Interviewer: The target is Flowering locus T, a plant protein that promotes flowering. Where does this minibinder sit on it?

Designer: On a patch made mostly of loops, including the target's N-terminal stretch, with some strand and helix. Every structure and outcome here comes from prediction, not measurement.

Interviewer: The target sequence is: MSLSPRDPLVLARVVGDVVDPFMRLISLRVNYGQRQVTNGLDLRTSQVLNKPTVEIGGDDLRNFYTLVMVDPDVPSPSNPHLREYLHWLVTDIPATTGTAFGNELVHYENPCPTSGIHRVALMLFWQLGRQTVYAPEWRQRFNTREFAENYNLGLPVAAVFFNCQRENGWGGRRT

The starting binder is: LEEELEKVMIKFVIEHNIYLQMGPVVDVEDIRRKYKKGKKLAEIVGDEMYLEILEIYYKKIFE

Predicted starting complex, target first:
């Protein structure tokens, strides 16, 4: 369950740019339709228009989870001066139920890169019980580390990321 | 040894998070003992990632 130096999250610098090193303690499965997100998967903007289904593992039903979805490469990976952009924030997610039963503080807004290939990371944090969390005022310049620290969530217990880019030449409206 | 390190790290992280969210329900000295054991094992194994995790969590309680 440890992260190795060769872990895709480390190699892609999601660990570093978004979160500190952490241990995978809980399984996290994210699906856009039938497509399961694996670390580094390339997705087109059209494939992420609607919120994904999220399955959270673990067998301790007393726990709750916070899911955070961010893009650290806003407005572009070469000049990410709006890092991080918050796409989705769901708190108080009961174990084994998925995000539909959580408290959606920031509704899903699909990734829509304008320039370059963006990393889009989903992090899962452990809550020991329900917790009052206030939605941030802005999606831009969100700081996942500070958010986790302010609410005593510790380090992530799971994470996954995908790559997303504009549909230039990926069979958008062309054929 | 890597399995022993992983077990110590799991317990350390769980106890640490309980302490952060619930306060002194968890014995702080037990967290300190697990920190010392985990650090020793991580140094022997050469696992720099676990060493960094240990220091991040230690600072949150003891600094």
């Amino acid at each position: 369950m440890s992260l190795s130096p060769r872990d895709p999250l480390v190699l892609a610098r999601v660990v570093g740019d978004v979160v500190d090193p952490f241990m995978r303690l809980i399984s996290l499965r994210v699906n856009y339709g039938q497509r399961q997100v694996t670390n580094g998967l390339d997705l087109r903007t059209s494939q992420v228009l609607n919120k994904p289904t999220v399955e959270i593992g673990g067998d301790d039903l007393r726990n709750f989870y916070t899911l955070v979805m961010v893009d650290p490469d806003v407005p572009s990976p070469s000049n990410p001066h709006l890092r991080e952009y918050l796409h989705w924030l769901v708190t108080d997610i009961p174990a084994t139920t998925g995000t539909a039963f959580g408290n959606e503080l920031v509704h899903y807004e699909n990734p829509c890169p304008t320039s370059g290939i963006h990393r889009v990371a989903l992090m899962l944090f452990w809550q020991l019980g329900r917790q009052t969390v206030y939605a941030p005022e802005w999606r831009q310049r969100f700081n996942t580390r500070e958010f986790a620290e302010n609410y005593n969530l510790g380090l992530p217990v799971a994470a996954v990321f995908f790559n997303c880019q504009r549909e230039n030449g990926w069979g958008g409206r062309r054929t | 040894l890597e399995e022993e390190l992983e077990k110590v790290m799991i317990k350390f992280v769980i106890e640490h998070n309980i302490y952060l969210q619930m306060g002194p329900v968890v014995d702080v000295e037990d967290i300190r003992r697990k920190y010392k054991k985990g650090k020793k094992l991580a140094e022997i194994v050469g696992d720099e990632m676990y060493l960094e995790i240990l220091e991040i969590y230690y600072k949150k309680i003891f600094e």

Each step is compared with the baseline, the best design so far. What about D to N at binder position 47?

Designer: D47, in a loop, has no stable target contact. The variant ranks higher and becomes the baseline. N47 only grazes target S2, which hardly explains the gain.

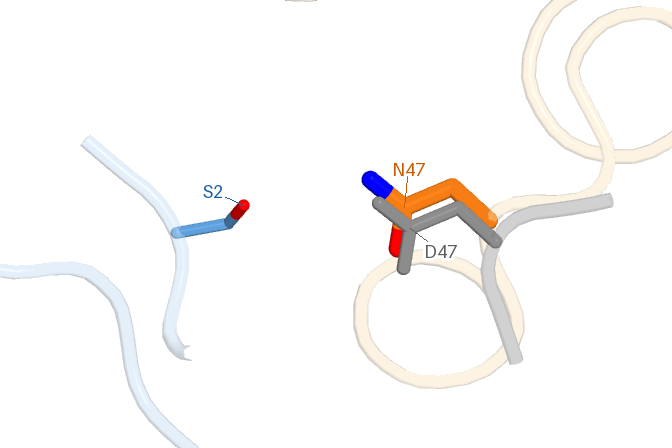
D to N at position 47 beside target S2, with the old side chain gray, the new orange and target residues blue. Here and below, any dashes link polar atoms that lie close in one sampled model; the discussion ignores those that don't recur across predictions.

Interviewer: R to K at position 33, with E to Q at position 63?

Designer: Neither R33 in helix 2 nor the terminal E63 engages the target. The pair is predicted to be neutral and is not kept. Their replacements make no lasting contact either.

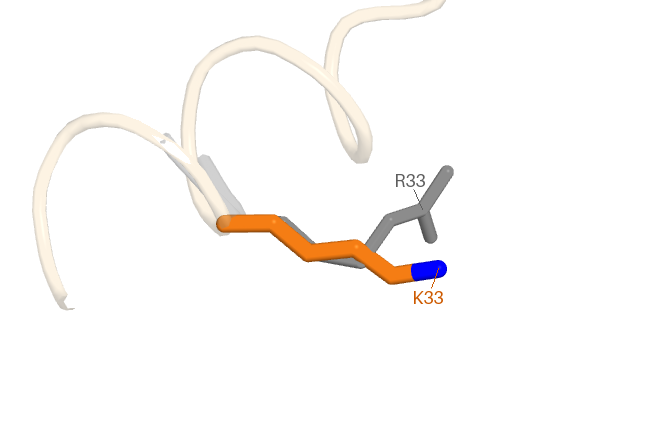
R to K at binder position 33.

Interviewer: E to I at position 6, with I to L at position 56?

Designer: E6, in helix 1, hydrogen-bonds to the backbone of target M1; I56, in helix 3, rests against target D20 and L155. This ranks lower. L56 keeps those neighbours, but I6 cannot form the hydrogen bond, and binder Y57 loses target G154. Either change could be responsible.

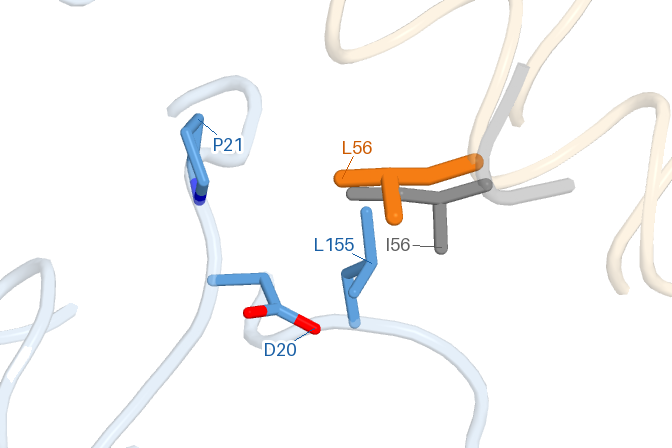
I to L at position 56, with target D20, P21 and L155.

Interviewer: Q to I at position 21, plus M to Y at position 49?

Designer: Q21, in helix 1, hydrogen-bonds to the target backbone at W126, L128 and N152. M49, in helix 3, touches target V10 and P21. The variant ranks far lower and cannot be placed reliably. Isoleucine's side chain cannot make those bonds, and tyrosine may be too bulky.

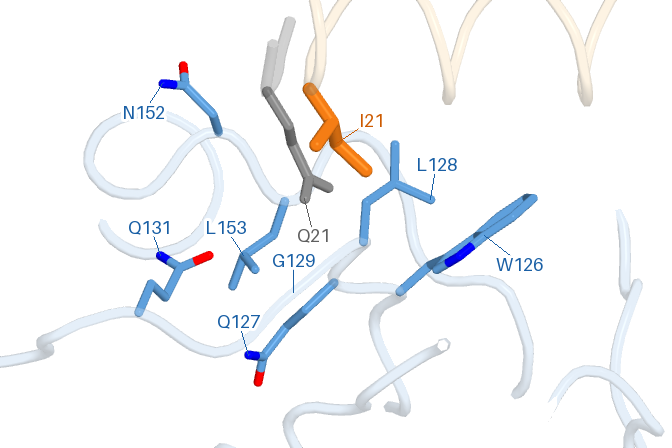
Q to I at position 21, with target W126, L128 and N152.

Interviewer: I to F at position 14, and K to L at position 60?

Designer: I14, in helix 1, leans on target W126, while K60, in helix 3, skims target E149. Together the changes are predicted to be strongly deleterious, leaving the binder's placement uncertain. The ring might crowd the site, but its effect isn't isolated.

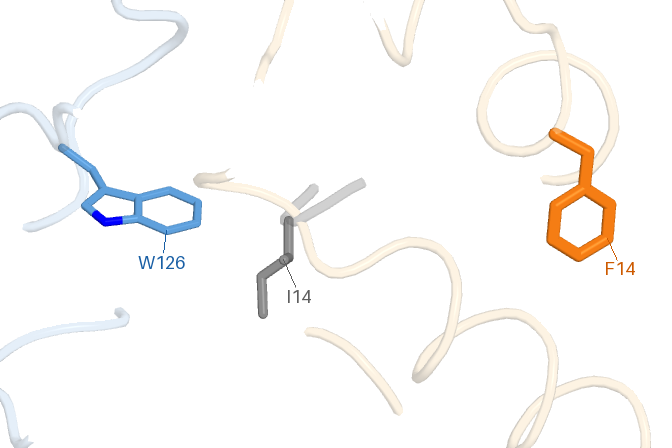
I to F at position 14, overlaid on the baseline pose beside target W126.

Interviewer: What does E to K at position 43 do?

Designer: E43, in helix 2, has no regular target partner. The variant ranks about level, so the baseline stays. K43 finds no partner either, probably why reversing the charge matters little.

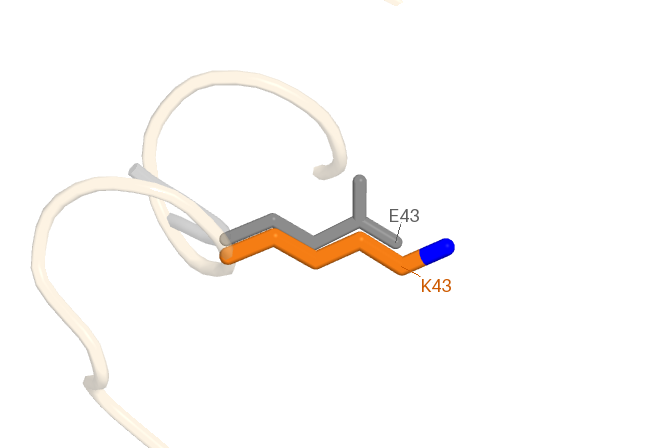
E to K at binder position 43.

Interviewer: I to K at position 10, with H to S at position 16?

Designer: Both sit in helix 1, where I10 brushes target M23 and L25 and H16 has no stable contact. This ranks far higher and becomes the baseline. Binder K10 and E6 now lie against target M23, while S16 stays uninvolved and binder E52 nears the like-charged target D20. Lysine may suit an interface edge, offering a nonpolar stem and a water-friendly tip, but neither change can take sole credit.

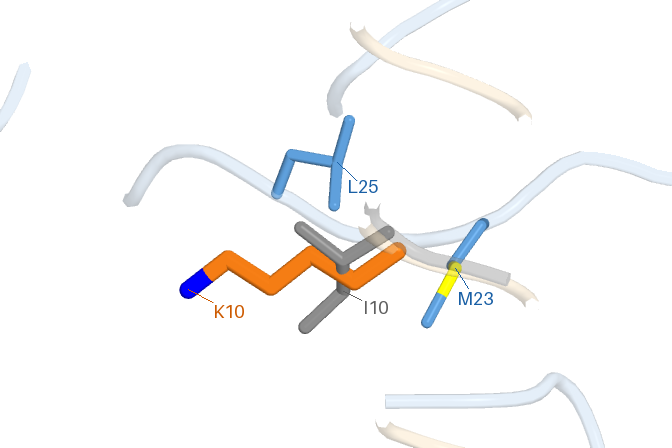
I to K at position 10, with target M23 and L25.

Interviewer: And E to L at position 52?

Designer: E52, in helix 3, touches target P21 besides sitting near D20. The change is predicted to be neutral and is dropped. Leucine keeps the P21 contact and removes the charge, while binder K10 loses target M23. The repulsion may be minor, or the effects may cancel.

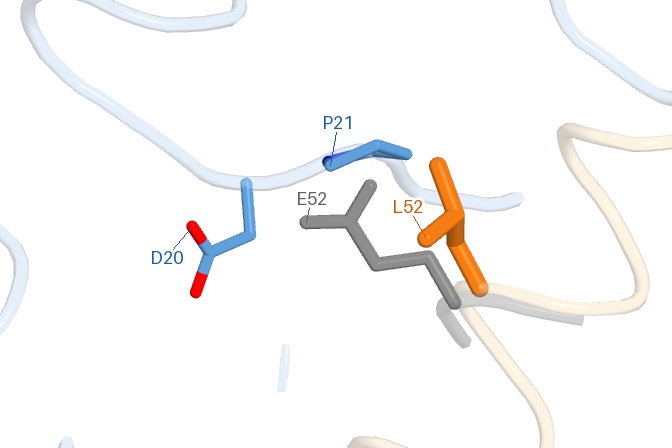
E to L at position 52, with target D20 and P21.

Interviewer: E to L at position 6?

Designer: E6 bonds to target M1 and rests on M23. The ranking barely moves, and E6 stays. Leucine only grazes both residues, suggesting that the hydrogen bond is dispensable in this baseline.

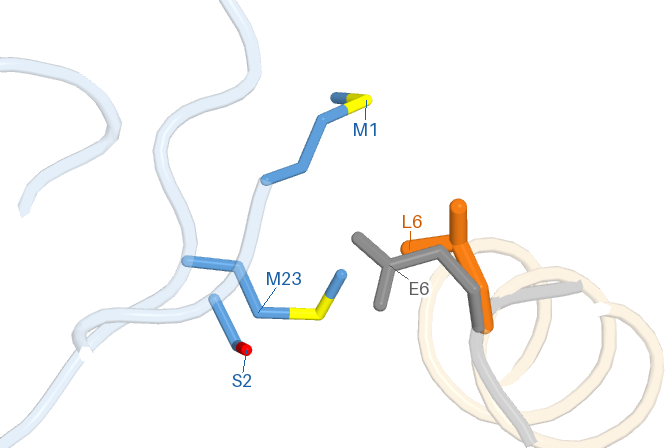
E to L at position 6, with target M1, S2 and M23.

Interviewer: E to D at position 6, with N to R at position 17?

Designer: E6 has those same contacts, and N17, in helix 1, lies against target W126. The pair ranks far lower, with no dependable arrangement. Since position 6 tolerates leucine, the long, charged arginine is the likelier cause, though that is unproven.

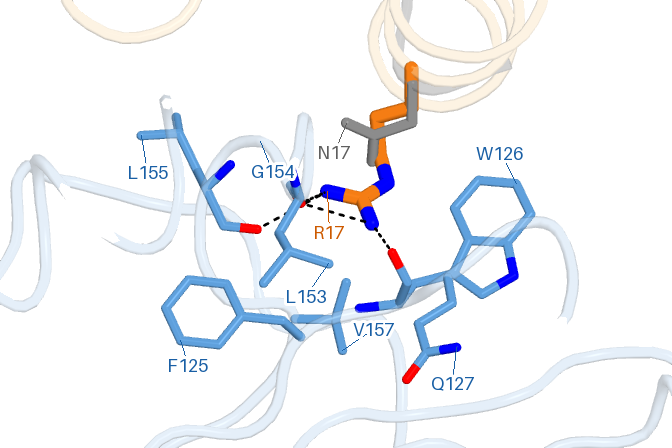
N to R at position 17, with target W126, Q127 and L153.

Interviewer: How about I to E at position 53?

Designer: I53, in helix 3, nestles among target P21, F22 and L155. This is predicted to be strongly deleterious. Glutamate still reaches F22 and L155 and gains a hydrogen bond to the backbone of target M23, but that probably cannot repay burying a charge in a hydrophobic patch.

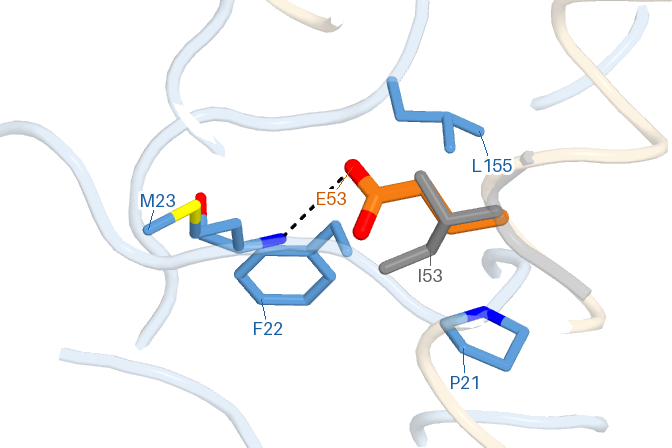
I to E at position 53, with target P21, F22, M23 and L155.

Interviewer: E to H at position 6, and E to I at position 52?

Designer: E6 meets target M1 and M23; E52 sits by target P21 and D20. The design ranks far lower, and its docking is uncertain. Both positions accept leucine, so the incoming shapes may matter more than either lost charge. Isoleucine, branched near the backbone, suits helices less well.

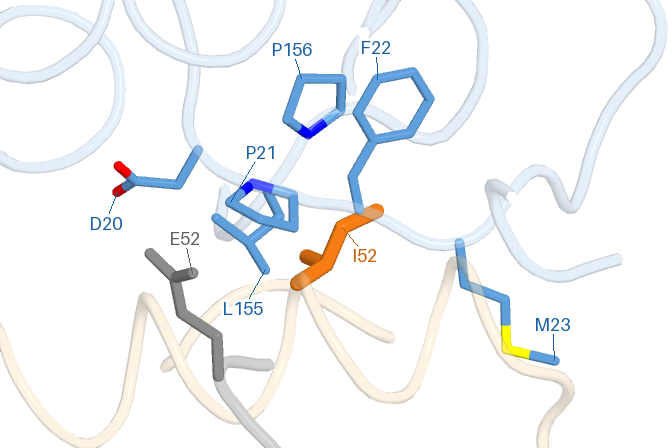
E to I at position 52, overlaid on the baseline pose near target D20 and P21.

Interviewer: M to L at position 49?

Designer: M49 contacts target L3, V10 and P21. This single change ranks far lower and leaves no trustworthy contacts to inspect. Hydrophobicity alone seems insufficient; methionine's reach and flexibility may be what fits.

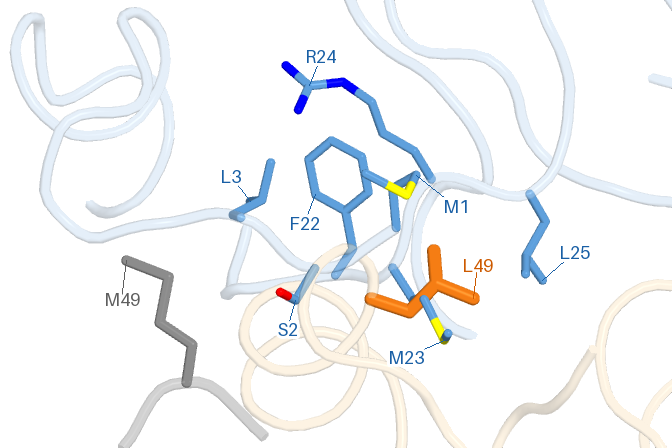
M to L at position 49, overlaid on the baseline pose with target L3, F22 and M23.

Interviewer: I to V at position 14?

Designer: I14 rests on target W126. Valine is predicted to be neutral and is not adopted. It keeps W126 and adds target L61, perhaps offsetting the lost contacts of binder K10 with target M23 and binder Q21 with the target N152 backbone.

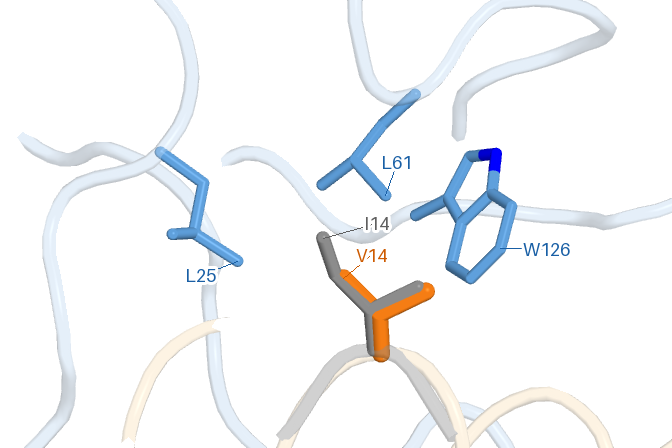
I to V at position 14, with target L25, L61 and W126.

Interviewer: And I to E at position 14?

Designer: Starting from that same W126 contact, the variant ranks about the same, so I14 stays. Glutamate merely brushes target L25, and binder I18 loses target L128. Packing from position 14 appears optional.

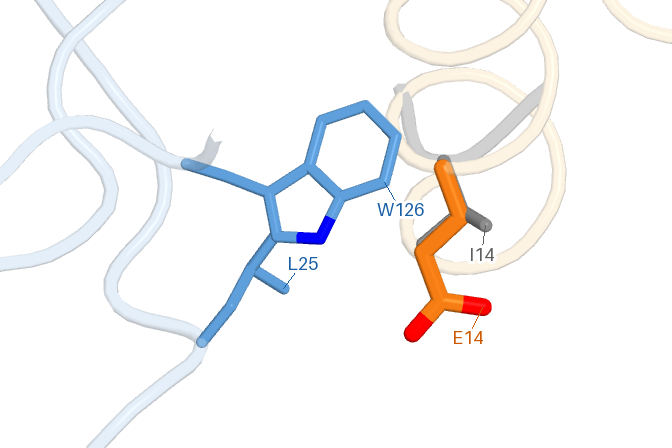
I to E at position 14, with target L25 and W126.

Interviewer: K to Q at position 10, with I to L at position 14?

Designer: K10 touches target M23, and I14 target W126. The step is predicted to be neutral, leaving the baseline in place. Both replacements keep those partners, which suggests position 10 needs no positive charge.

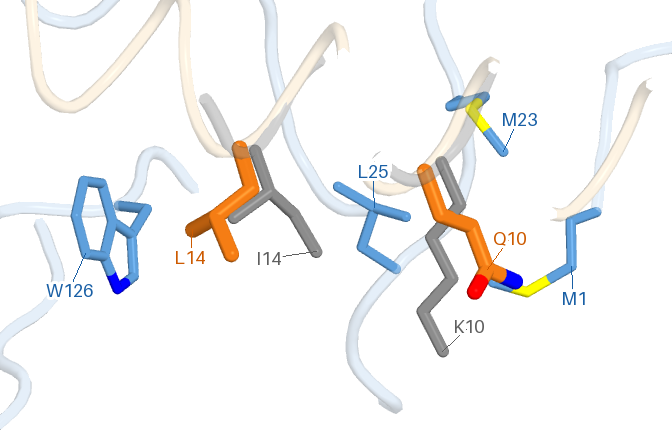
K to Q at position 10 and I to L at position 14, with target M23 and W126.

Interviewer: M to I at position 22, plus E to I at position 52?

Designer: M22, in helix 1, lies on target L128; E52 adjoins target P21 and D20. This ranks far lower, without a reliable placement. Both variants carrying I52 fare badly, making it a suspect, but it never appears alone.

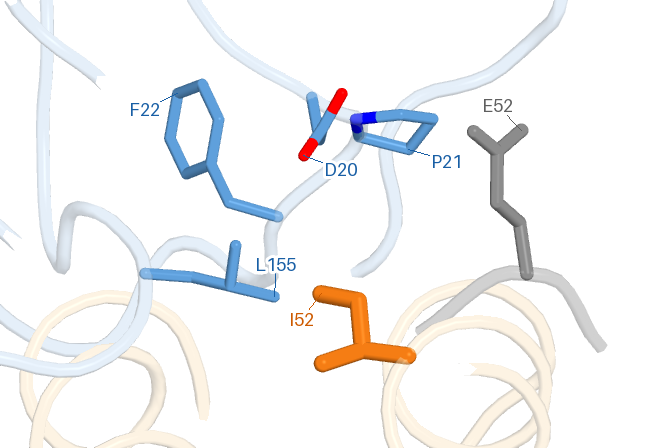
E to I at position 52, overlaid on the baseline pose with target D20, P21, F22 and L155.

Interviewer: Q to Y at position 21, with I to N at position 56?

Designer: Q21 bonds to the target backbone at W126, L128 and N152, and I56 covers target D20 and L155. The pair is predicted to be strongly deleterious. Tyrosine touches target L128, N152 and G154 without those bonds, asparagine holds no contact, and binder I18 loses target W126. Lost bonding and lost packing may both contribute.

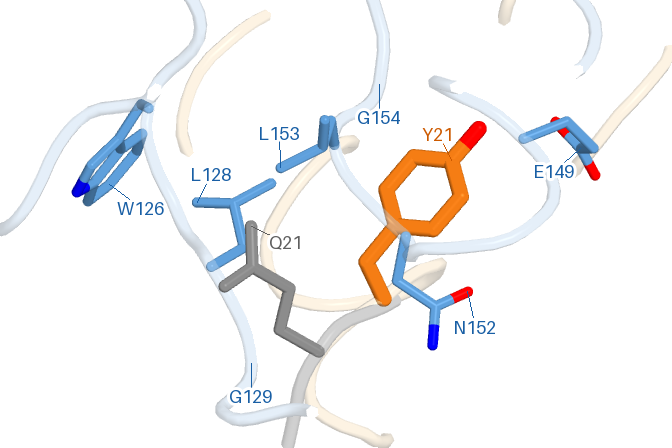
Q to Y at position 21, with target W126, L128, N152 and G154.

Interviewer: Which design is best overall?

Designer: The one carrying D to N at position 47, I to K at position 10 and H to S at position 16. It ranks far higher than the start, with a confidently predicted interface.

Its sequence is: LEEELEKVMKKFVIESNIYLQMGPVVDVEDIRRKYKKGKKLAEIVGNEMYLEILEIYYKKIFE

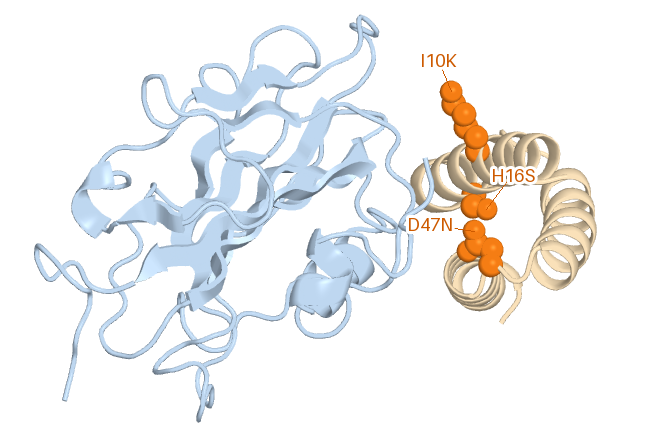
The final complex, target pale blue and binder pale orange, with side chains that differ from the start as orange spheres.

Interviewer: So what does this target want from a binder?

Designer: The predictions favor a hydrophobic face on helix 3, most clearly flexible M49 against target L3, V10 and P21, and I53 against target P21, F22 and L155. Binder Y50, I56 and Y57 extend that face, though the tyrosines are never varied. On helix 1, they favor Q21 bonding to the target backbone, with N17, I18 and M22 around target W126 and L128; that evidence comes from contacts and paired changes. A long polar side chain suits position 10, and positions 6, 14 and 52 allow some variety.

They argue against glutamate at 53 and leucine at 49 and, less certainly, against replacing Q21 or I56, adding bulk at 14 or 17, or putting isoleucine at 52.